# An antibody Fv against a YgiT-type zinc finger protein

Let's begin with a cysteine, the last of four in a zinc finger motif, sitting in a loop just ahead of an aspartate and a glutamate. It belongs to our target, a YgiT-type zinc finger protein from Enterococcus, possibly just one domain of it. Structures and outcomes here are all computed, so each verdict on binding is a forecast from a modeled interface, with no measurement behind it.

Here is the target: MKCNVCKTKMKDATTEIEVLVKGRKVKALNVPAYNCPNCDEIRMDELIEKLVQTYAKGSKEATFDFAEVKPRGVGITLGKK

And here is our starting Fv: VH: QVQLVQSGAEVKKPGSSVKVSCKASGGTLKKKFISWVRQAPGQGLEWMGWILAKIGKTNYAQKFQGRVIITADESSNTAYMELNSLKSEDTAVYYCAKLPHFALFPHLTLPSQQDSIWGQGTMVTVSS VL: DIVLTQTPLSLPVSLGDQASISCRSSQSFLDDYGNTNIHWYLQKPGQSPKLLIYKVLWRASGVPDRFSGSGSGTDFTLKISRVEAEDLGVYFCSQTDEGLPVTFGAGTKLELK

Modelled complex:
Amino acid sequence: MKCNVCKTKMKDATTEIEVLVKGRKVKALNVPAYNCPNCDEIRMDELIEKLVQTYAKGSKEATFDFAEVKPRGVGITLGKK
Amino acid sequence: QVQLVQSGAEVKKPGSSVKVSCKASGGTLKKKFISWVRQAPGQGLEWMGWILAKIGKTNYAQKFQGRVIITADESSNTAYMELNSLKSEDTAVYYCAKLPHFALFPHLTLPSQQDSIWGQGTMVTVSS
Amino acid sequence: DIVLTQTPLSLPVSLGDQASISCRSSQSFLDDYGNTNIHWYLQKPGQSPKLLIYKVLWRASGVPDRFSGSGSGTDFTLKISRVEAEDLGVYFCSQTDEGLPVTFGAGTKLELK
Repeated sequence: MKCNVCKTKMKDATTEIEVLVKGRKVKALNVPAYNCPNCDEIRMDELIEKLVQTYAKGSKEATFDFAEVKPRGVGITLGKK
Repeated sequence: QVQLVQSGAEVKKPGSSVKVSCKASGGTLKKKFISWVRQAPGQGLEWMGWILAKIGKTNYAQKFQGRVIITADESSNTAYMELNSLKSEDTAVYYCAKLPHFALFPHLTLPSQQDSIWGQGTMVTVSS
Repeated sequence: DIVLTQTPLSLPVSLGDQASISCRSSQSFLDDYGNTNIHWYLQKPGQSPKLLIYKVLWRASGVPDRFSGSGSGTDFTLKISRVEAEDLGVYFCSQTDEGLPVTFGAGTKLELK
């Protein structure tokens, strides 16, 4: 994964993400990402961005930990506790 | 909680140069894009260029190309803007700022991406 | 360069009025992620600009919900549902599209009648 601005190889990281869901903000913690060693550029795999959106839409909480969400059957289940 | 504190007001003669400083506190400039924006009295905002302090990469507005030099000193956590060959039209308040930058889908944002941080401004008056 | 045209340039109001400010871009634009990077600032006299709205519709931290942004394509709007005294000043739209110079609208002065 290369930085769009610096063209440098990006490093594995985790980050916080805010998601707007029907006018409310939901925060996702510990989301897998890539950061640039030279600037504040962050990139994510498209699948991870889609999962964050899906988890946020299903969350009743203002904040959830992406690393602790468990799949359930064919659906996606956000942490109940 | 990064703050940008700029050097004091300056009065300059036409044909001279000015160098304005912008010191960050409460965080580092290291990985940030720092822009310089000016505002002539009673006028709008005009972007001059930015620097990425970590690697010294710059991007200048075409209007200022050849007259502006933007630099950064990572060890002092300070960015600088130098404007050469001053004219009376260069009389303005000069701001340093971290402007919004976004690299995610429209309904996602990073907390750090939503920040916009402006220095207090530096009045530069060019008069004969 | 993207030119941003604001209307009106002066907007006289009474406190409690709804206010609406237009920003029109010379071309439509989307970044690689599908964002339209139109932002709104308020500048009060003697102060630096303060970010109100980013990416058309997102309120910045600490901005009251009486401020809202909308728009698409080339037409964007900032609305204030009930003007308060602290809202008076000059409003600027701005764009930060990748690979283009940052540009600002000329400003809209929100002032008492």

Numbering runs sequentially along each chain. Our cysteine is the target's Cys39, and the site stretches from its loop across a strand, Thr15 to Leu20, to a helix bearing Glu49. A script picks the mutations, and we compare each mutant with the parent, the best design so far.

## Heavy-chain Lys31Leu and Leu108Gln

Heavy-chain Lys31 lies along the target's cysteine loop, hydrogen bonding to the backbone at Cys36 and Asp40. Heavy-chain Leu108 rests against the target's Ile17, Val19, Glu49 and Gln53.

Predicted affinity decreases sharply, and the model finds no reliable pose. Leucine cannot donate lysine's side-chain hydrogen bond, and glutamine brings an amide to a partly greasy patch. Either could be responsible.

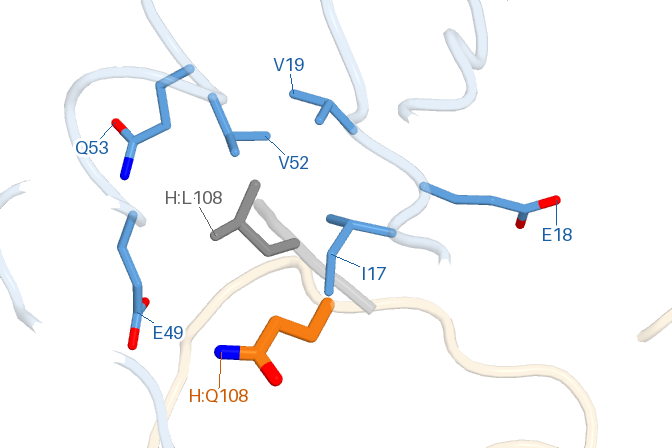
Heavy-chain Leu108Gln, overlaid on the parent's pose near the target's Ile17, Val19 and Glu49, with the old side chain gray, the new one orange and target residues blue. Only one of the repeated predictions is pictured each time, with dashes for its possible hydrogen bonds; a bond that most other predictions lack is treated as absent in the text.

## Heavy-chain Lys31Met, Lys54Thr and His107Asn

Alongside Lys31, we change heavy-chain Lys54, which hydrogen bonds to the backbone of the target's Pro37, and His107, which pairs backbones with the target's Leu20.

This mutant ranks far lower, with no dependable placement. Asparagine can still offer a backbone, so suspicion falls on the loss of the lysines.

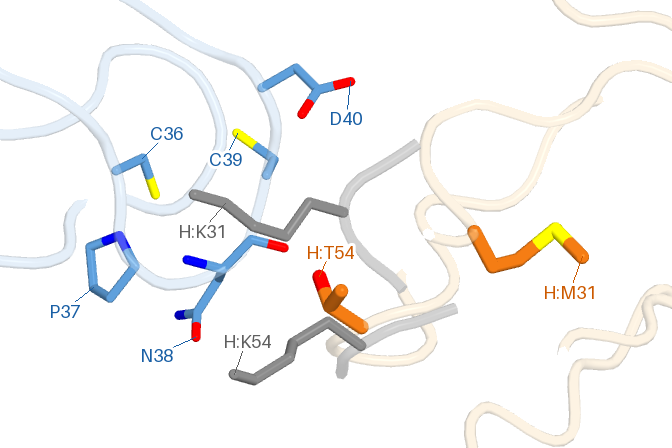
Heavy-chain Lys31Met and Lys54Thr, overlaid on the parent's pose beside the target's Cys36 to Asp40.

## Heavy-chain Leu52Glu, Leu108Lys and Leu110Val

Heavy-chain Leu52 covers the target's Asn38 and Cys39. Leu108 sits between the target's strand and helix, and Leu110 meets its Thr15, Ile17 and Ile42.

By the model, the mutant is much less likely to bind, and its pose is uncertain. Putting charges where leucines were packed is a plausible cause, though we cannot separate the mutations.

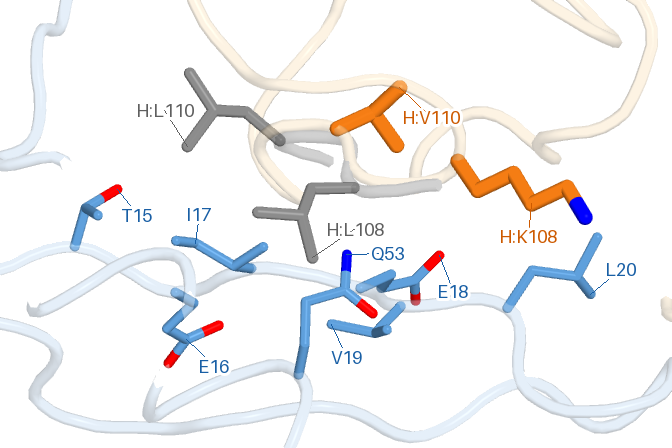
Heavy-chain Leu108Lys and Leu110Val by the target's Thr15 to Leu20 and Gln53.

## Heavy-chain Lys31Met and Lys54Phe

Both heavy-chain lysines donate hydrogen bonds to the backbone of the target's cysteine loop, and both lean on its Asn38.

The pair is predicted to destabilize the complex severely, leaving no trustworthy pose. This loop probably prefers positively charged donors to nonpolar side chains. We keep the starting design.

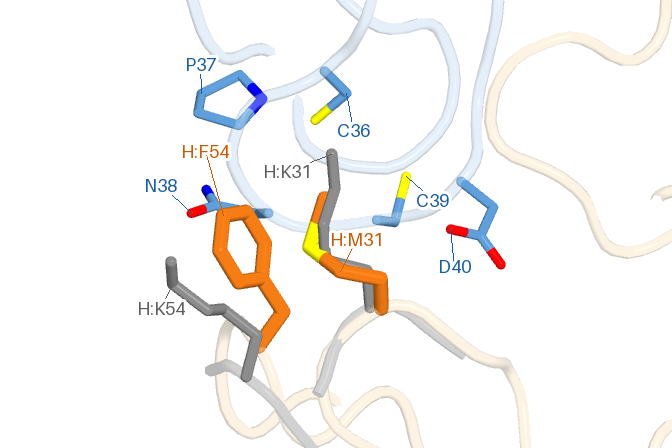
Heavy-chain Lys31Met and Lys54Phe, superposed on the parent's pose at the target's Cys36 to Asp40.

## Heavy-chain Ala103Thr

Heavy-chain Ala103, in CDR-H3, only grazes the target's Glu41 and Ile42.

Predicted affinity increases, and we have a new parent. Yet threonine makes no lasting contact. Heavy-chain Phe105 gains the target's Arg43, while heavy-chain His107 loses its bond to Leu20 and Leu110 leaves Thr15. These contacts don't explain the gain.

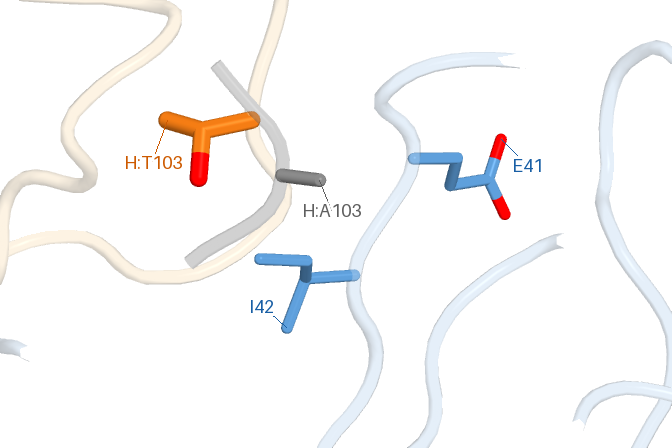
Heavy-chain Ala103Thr beside the target's Glu41 and Ile42.

## Heavy-chain His101Arg and Thr109Val, light-chain Ile38Leu

Heavy-chain His101 just brushes the target's Asp40 and Glu41, and Thr109 pairs backbones with its Glu18. Light-chain Ile38 has no regular partner on the target.

The mutant ranks higher, so all three go forward. Arg101 forms salt bridges with both acids, Val109 keeps the backbone bond, and Leu38 stays clear. Heavy-chain Thr103 now hydrogen bonds to the backbone of the target's Ile42, although heavy-chain Lys32 and Lys54 lose their bonds to Asp40 and Pro37. Arginine's reach and charge are the likeliest explanation, but it is never tested alone.

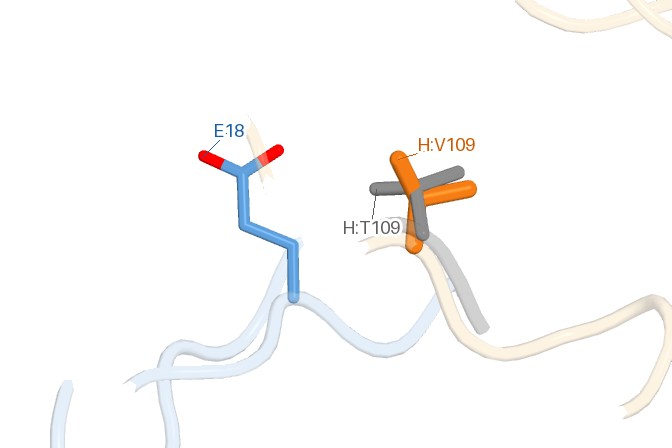
Heavy-chain Thr109Val next to the target's Glu18.

## Heavy-chain Lys98His, Thr103Phe and Leu108Asp

Heavy-chain Lys98 hardly reaches the target's Asp40. Thr103 holds the target's Glu41 and Ile42, and Leu108 covers its Ile17, Val19 and Glu49.

This combination is inferior by the score. His98 remains marginal, and Phe103 lies against Asp40 and Glu41 without the bond to Ile42. Asp108 trades its packing for a backbone bond to the target's Leu20, while heavy-chain Leu104 and Phe105 lose contacts too. An acid probably sits poorly among hydrophobic residues and near Glu49.

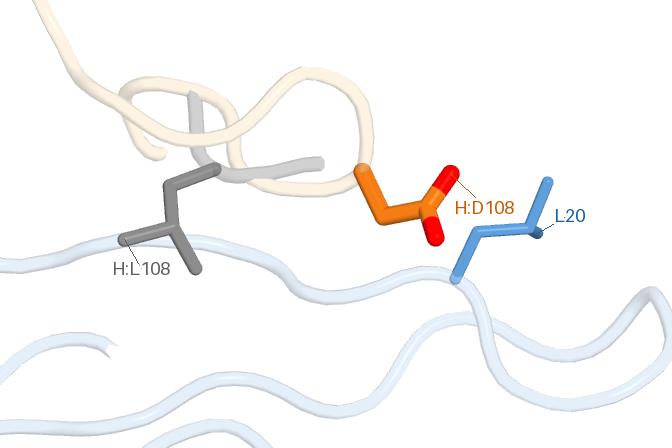
Heavy-chain Leu108Asp near the target's Leu20, with the parent overlaid on the mutant's pose.

## Heavy-chain Leu108Trp, light-chain Trp58Asp

We return to heavy-chain Leu108, between the target's strand and helix, and add light-chain Trp58, which lies over the target's Leu20 and Lys25.

Predicted affinity decreases. Trp108 actually extends to the target's Met44 and Val52 and hydrogen bonds to Gln53, but Asp58 falls out of contact, and heavy-chain Leu104 and Phe105 again lose interactions. The cost may be the missing light-chain ring, or a bulky Trp108 displacing its neighbors.

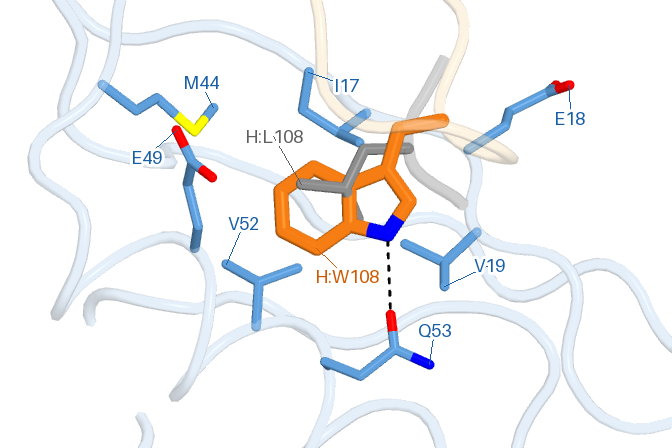
Heavy-chain Leu108Trp among the target's Ile17, Val19, Met44, Glu49, Val52 and Gln53.

## Heavy-chain Phe105Gly, light-chain Tyr33Trp

Heavy-chain Phe105 leans on the target's Glu46 and Glu49, with a backbone hydrogen bond to the latter. Light-chain Tyr33 hydrogen bonds to the target's Asn4 and Glu41.

Together, the mutations are predicted to stabilize the complex, and we keep both. Gly105 scarcely meets Glu49, Trp33 rests on the target's Asn4 and Arg43, and light-chain Trp58 picks up Glu18. Perhaps glycine relaxes the loop and removes a ring from acidic surroundings; the larger light-chain ring could also contribute.

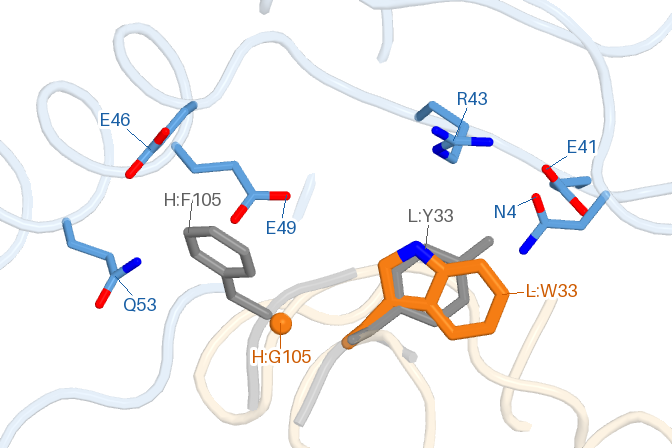
Light-chain Tyr33Trp and heavy-chain Phe105Gly, with the target's Asn4, Glu41, Arg43, Glu46 and Glu49.

## Heavy-chain Leu110Thr and Gln114Arg

Heavy-chain Leu110 now touches only the target's Ile42, and Gln114 sits at the fringe of its Glu18.

The model finds this mutant more likely to bind, and it becomes the parent. Thr110 still meets Ile42, and Arg114 makes a salt bridge with Glu18. Heavy-chain Val109 also settles against Glu18, and His107 against the target's Gln53. Charge pairing is the natural reading, though threonine may share the credit.

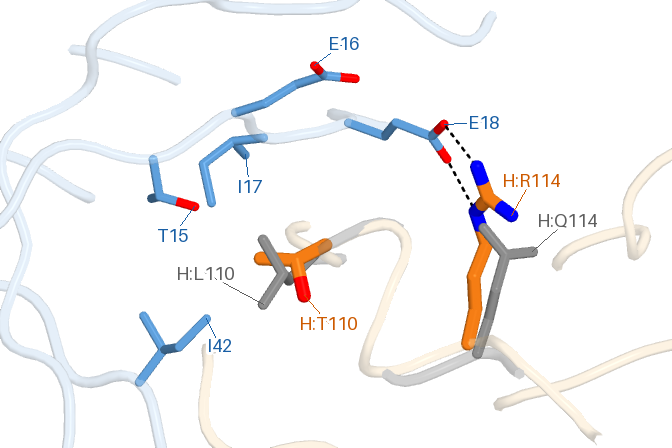
Heavy-chain Leu110Thr and Gln114Arg near the target's Ile17, Glu18 and Ile42.

## Heavy-chain His107Asp

In this parent, heavy-chain His107 again pairs backbones with the target's Leu20, and it touches Gln53.

Predicted affinity is essentially unchanged, so the parent stays. Aspartate gives up Gln53 but keeps the backbone bond, suggesting that the main chain does the work here.

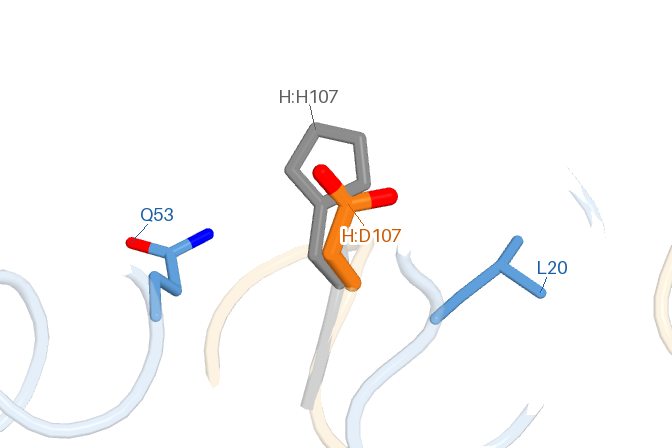
Heavy-chain His107Asp with the target's Leu20 and Gln53.

## Heavy-chain His107Asp, light-chain Val102Ala

We repeat that mutation beside the target's Leu20 and also shorten light-chain Val102, which has no steady target contact.

The mutant ranks about level with the parent. The backbone bond survives and Ala102 stays out of contact, which probably explains the tie, even though heavy-chain Leu108 loses the target's Val52.

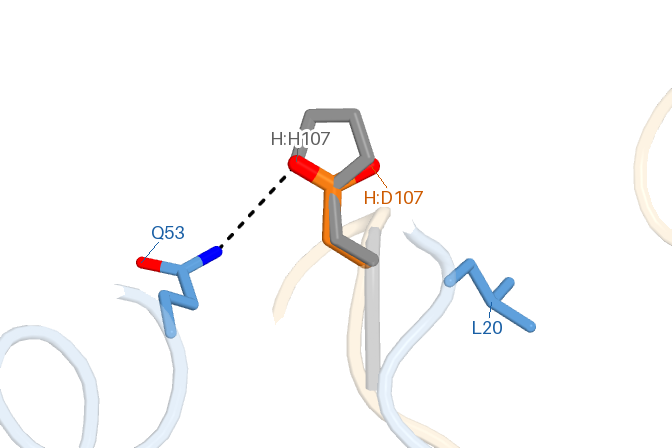
Heavy-chain His107Asp alongside the target's Leu20 and Gln53.

## Heavy-chain His107Asp, light-chain Trp33Tyr

Now the same heavy-chain mutation accompanies a reversal at light-chain Trp33, which covers the target's Asn4 and Arg43.

By the score, neither design is superior. Asp107 keeps its backbone bond, while Tyr33 touches Arg43 and regains hydrogen bonds to the target's Asn4 and Glu41. Either ring seems to serve, hinting that Phe105Gly drove the earlier gain.

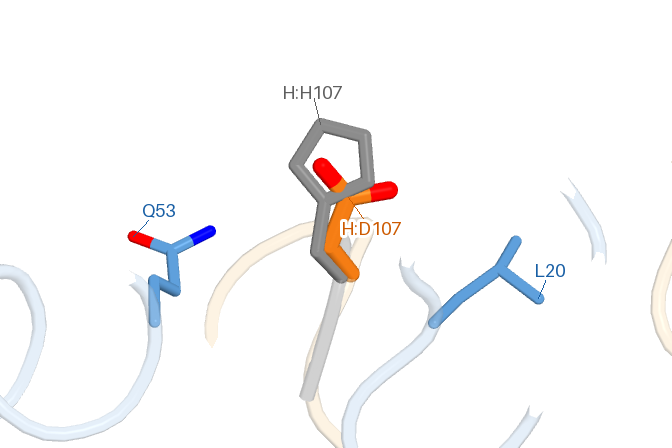
Heavy-chain His107Asp facing the target's Leu20 and Gln53.

## Heavy-chain Leu29Ile, light-chain Trp33Tyr

Heavy-chain Leu29 makes no consistent target contact, whereas light-chain Trp33 lies on the target's Asn4 and Arg43.

Predicted affinity holds steady. Ile29 remains uninvolved, and tyrosine's hydrogen bonds to the target's Asn4 and Glu41 apparently make up for its smaller ring.

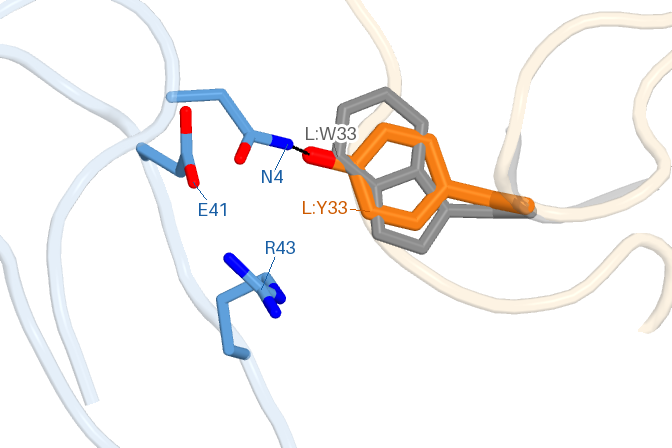
Light-chain Trp33Tyr by the target's Asn4, Glu41 and Arg43.

## Light-chain Leu57Ser

Light-chain Leu57 makes only glancing contact with the target's Leu20.

The model considers the mutant about as likely to bind as the parent. Serine lets that contact go, so it was presumably worth little.

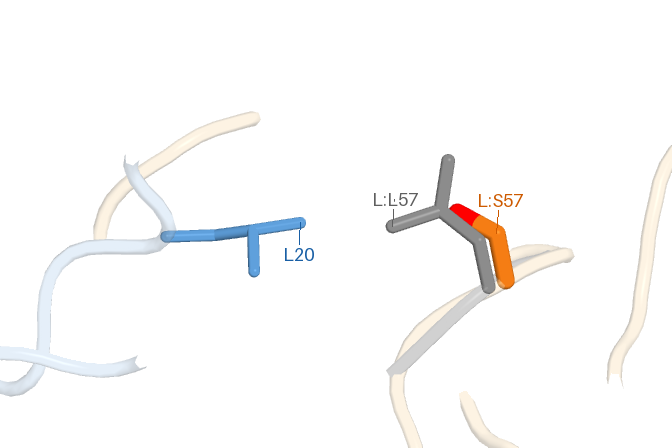
Light-chain Leu57Ser near the target's Leu20.

## Light-chain Asp32Ser and Asp97Ser

Light-chain Asp32 skims the target's Asn4, and Asp97 has no stable partner there.

The predicted stability of the complex hardly moves. Neither serine engages, and contact with the target's Gln53 passes from heavy-chain His107 to Leu108. These charges seem too peripheral to matter.

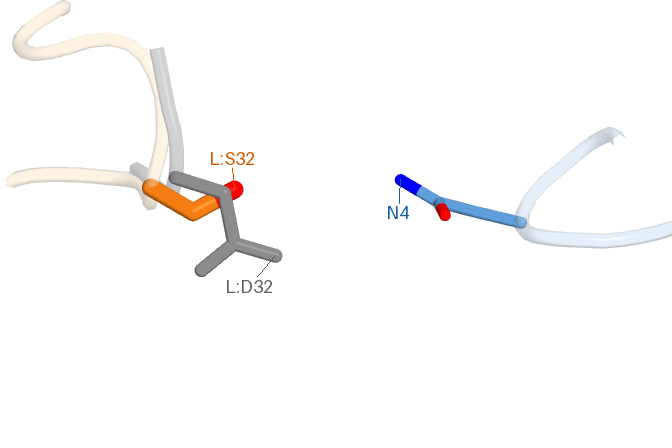
Light-chain Asp32Ser near the target's Asn4.

## Heavy-chain Lys30Ser

Heavy-chain Lys30 sits next to Lys31 but has no sustained contact with the target.

The ranking stays much the same. Serine makes no contact either, and heavy-chain His107 slips off the target's Gln53. Positive charge seems to count only where it has a partner.

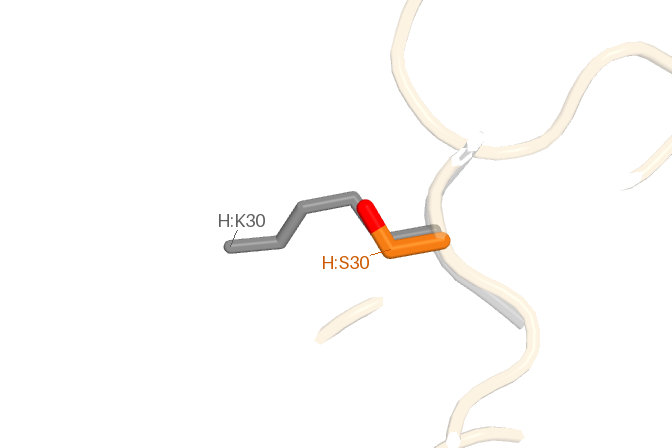
Heavy-chain Lys30Ser, with no target residue close enough to draw.

## What this target wants

The best design is the parent that emerges from Leu110Thr and Gln114Arg. It also carries heavy-chain His101Arg, Ala103Thr, Phe105Gly and Thr109Val, with light-chain Tyr33Trp and Ile38Leu. It ranks far higher than the start, and the model is confident in its interface.

Here is its sequence: VH: QVQLVQSGAEVKKPGSSVKVSCKASGGTLKKKFISWVRQAPGQGLEWMGWILAKIGKTNYAQKFQGRVIITADESSNTAYMELNSLKSEDTAVYYCAKLPRFTLGPHLVTPSQRDSIWGQGTMVTVSS VL: DIVLTQTPLSLPVSLGDQASISCRSSQSFLDDWGNTNLHWYLQKPGQSPKLLIYKVLWRASGVPDRFSGSGSGTDFTLKISRVEAEDLGVYFCSQTDEGLPVTFGAGTKLELK

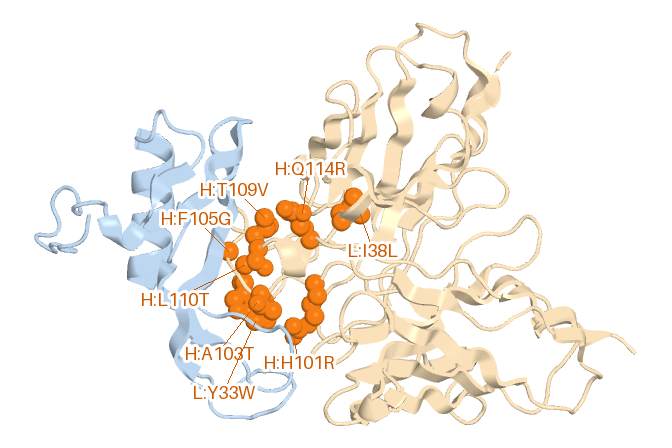
The whole final complex, with the target pale blue, the binder pale orange and side chains that differ from the start as orange spheres.

So what do the predictions favor? At the target's cysteine loop, they favor heavy-chain Lys31 and Lys54 donating hydrogen bonds to the backbone, with Phe33, Leu52 and Ile55 packed around them. They favor arginines placed at acids: heavy-chain Arg101 at the target's Asp40 and Glu41, and Arg114 at its Glu18.

Along the target's strand, heavy-chain positions 107 and 109 supply backbone hydrogen bonds and tolerate some side-chain variation. Between them, the model prefers a medium-sized hydrophobic residue, Leu108, against the target's Ile17 and Val19. Nearby, the favored heavy-chain loop has threonine at 103, leucine at 104 and glycine at 105. On the light chain, the predictions favor keeping Trp58 over the target's Leu20 and Lys25, and accept either tyrosine or tryptophan at 33.

The predictions argue against nonpolar replacements for the contacting lysines, charges in place of heavy-chain Leu52 or light-chain Trp58, and polar or bulky substitutes for heavy-chain Leu108. Those mutations all come in groups, so treat each warning as an inference.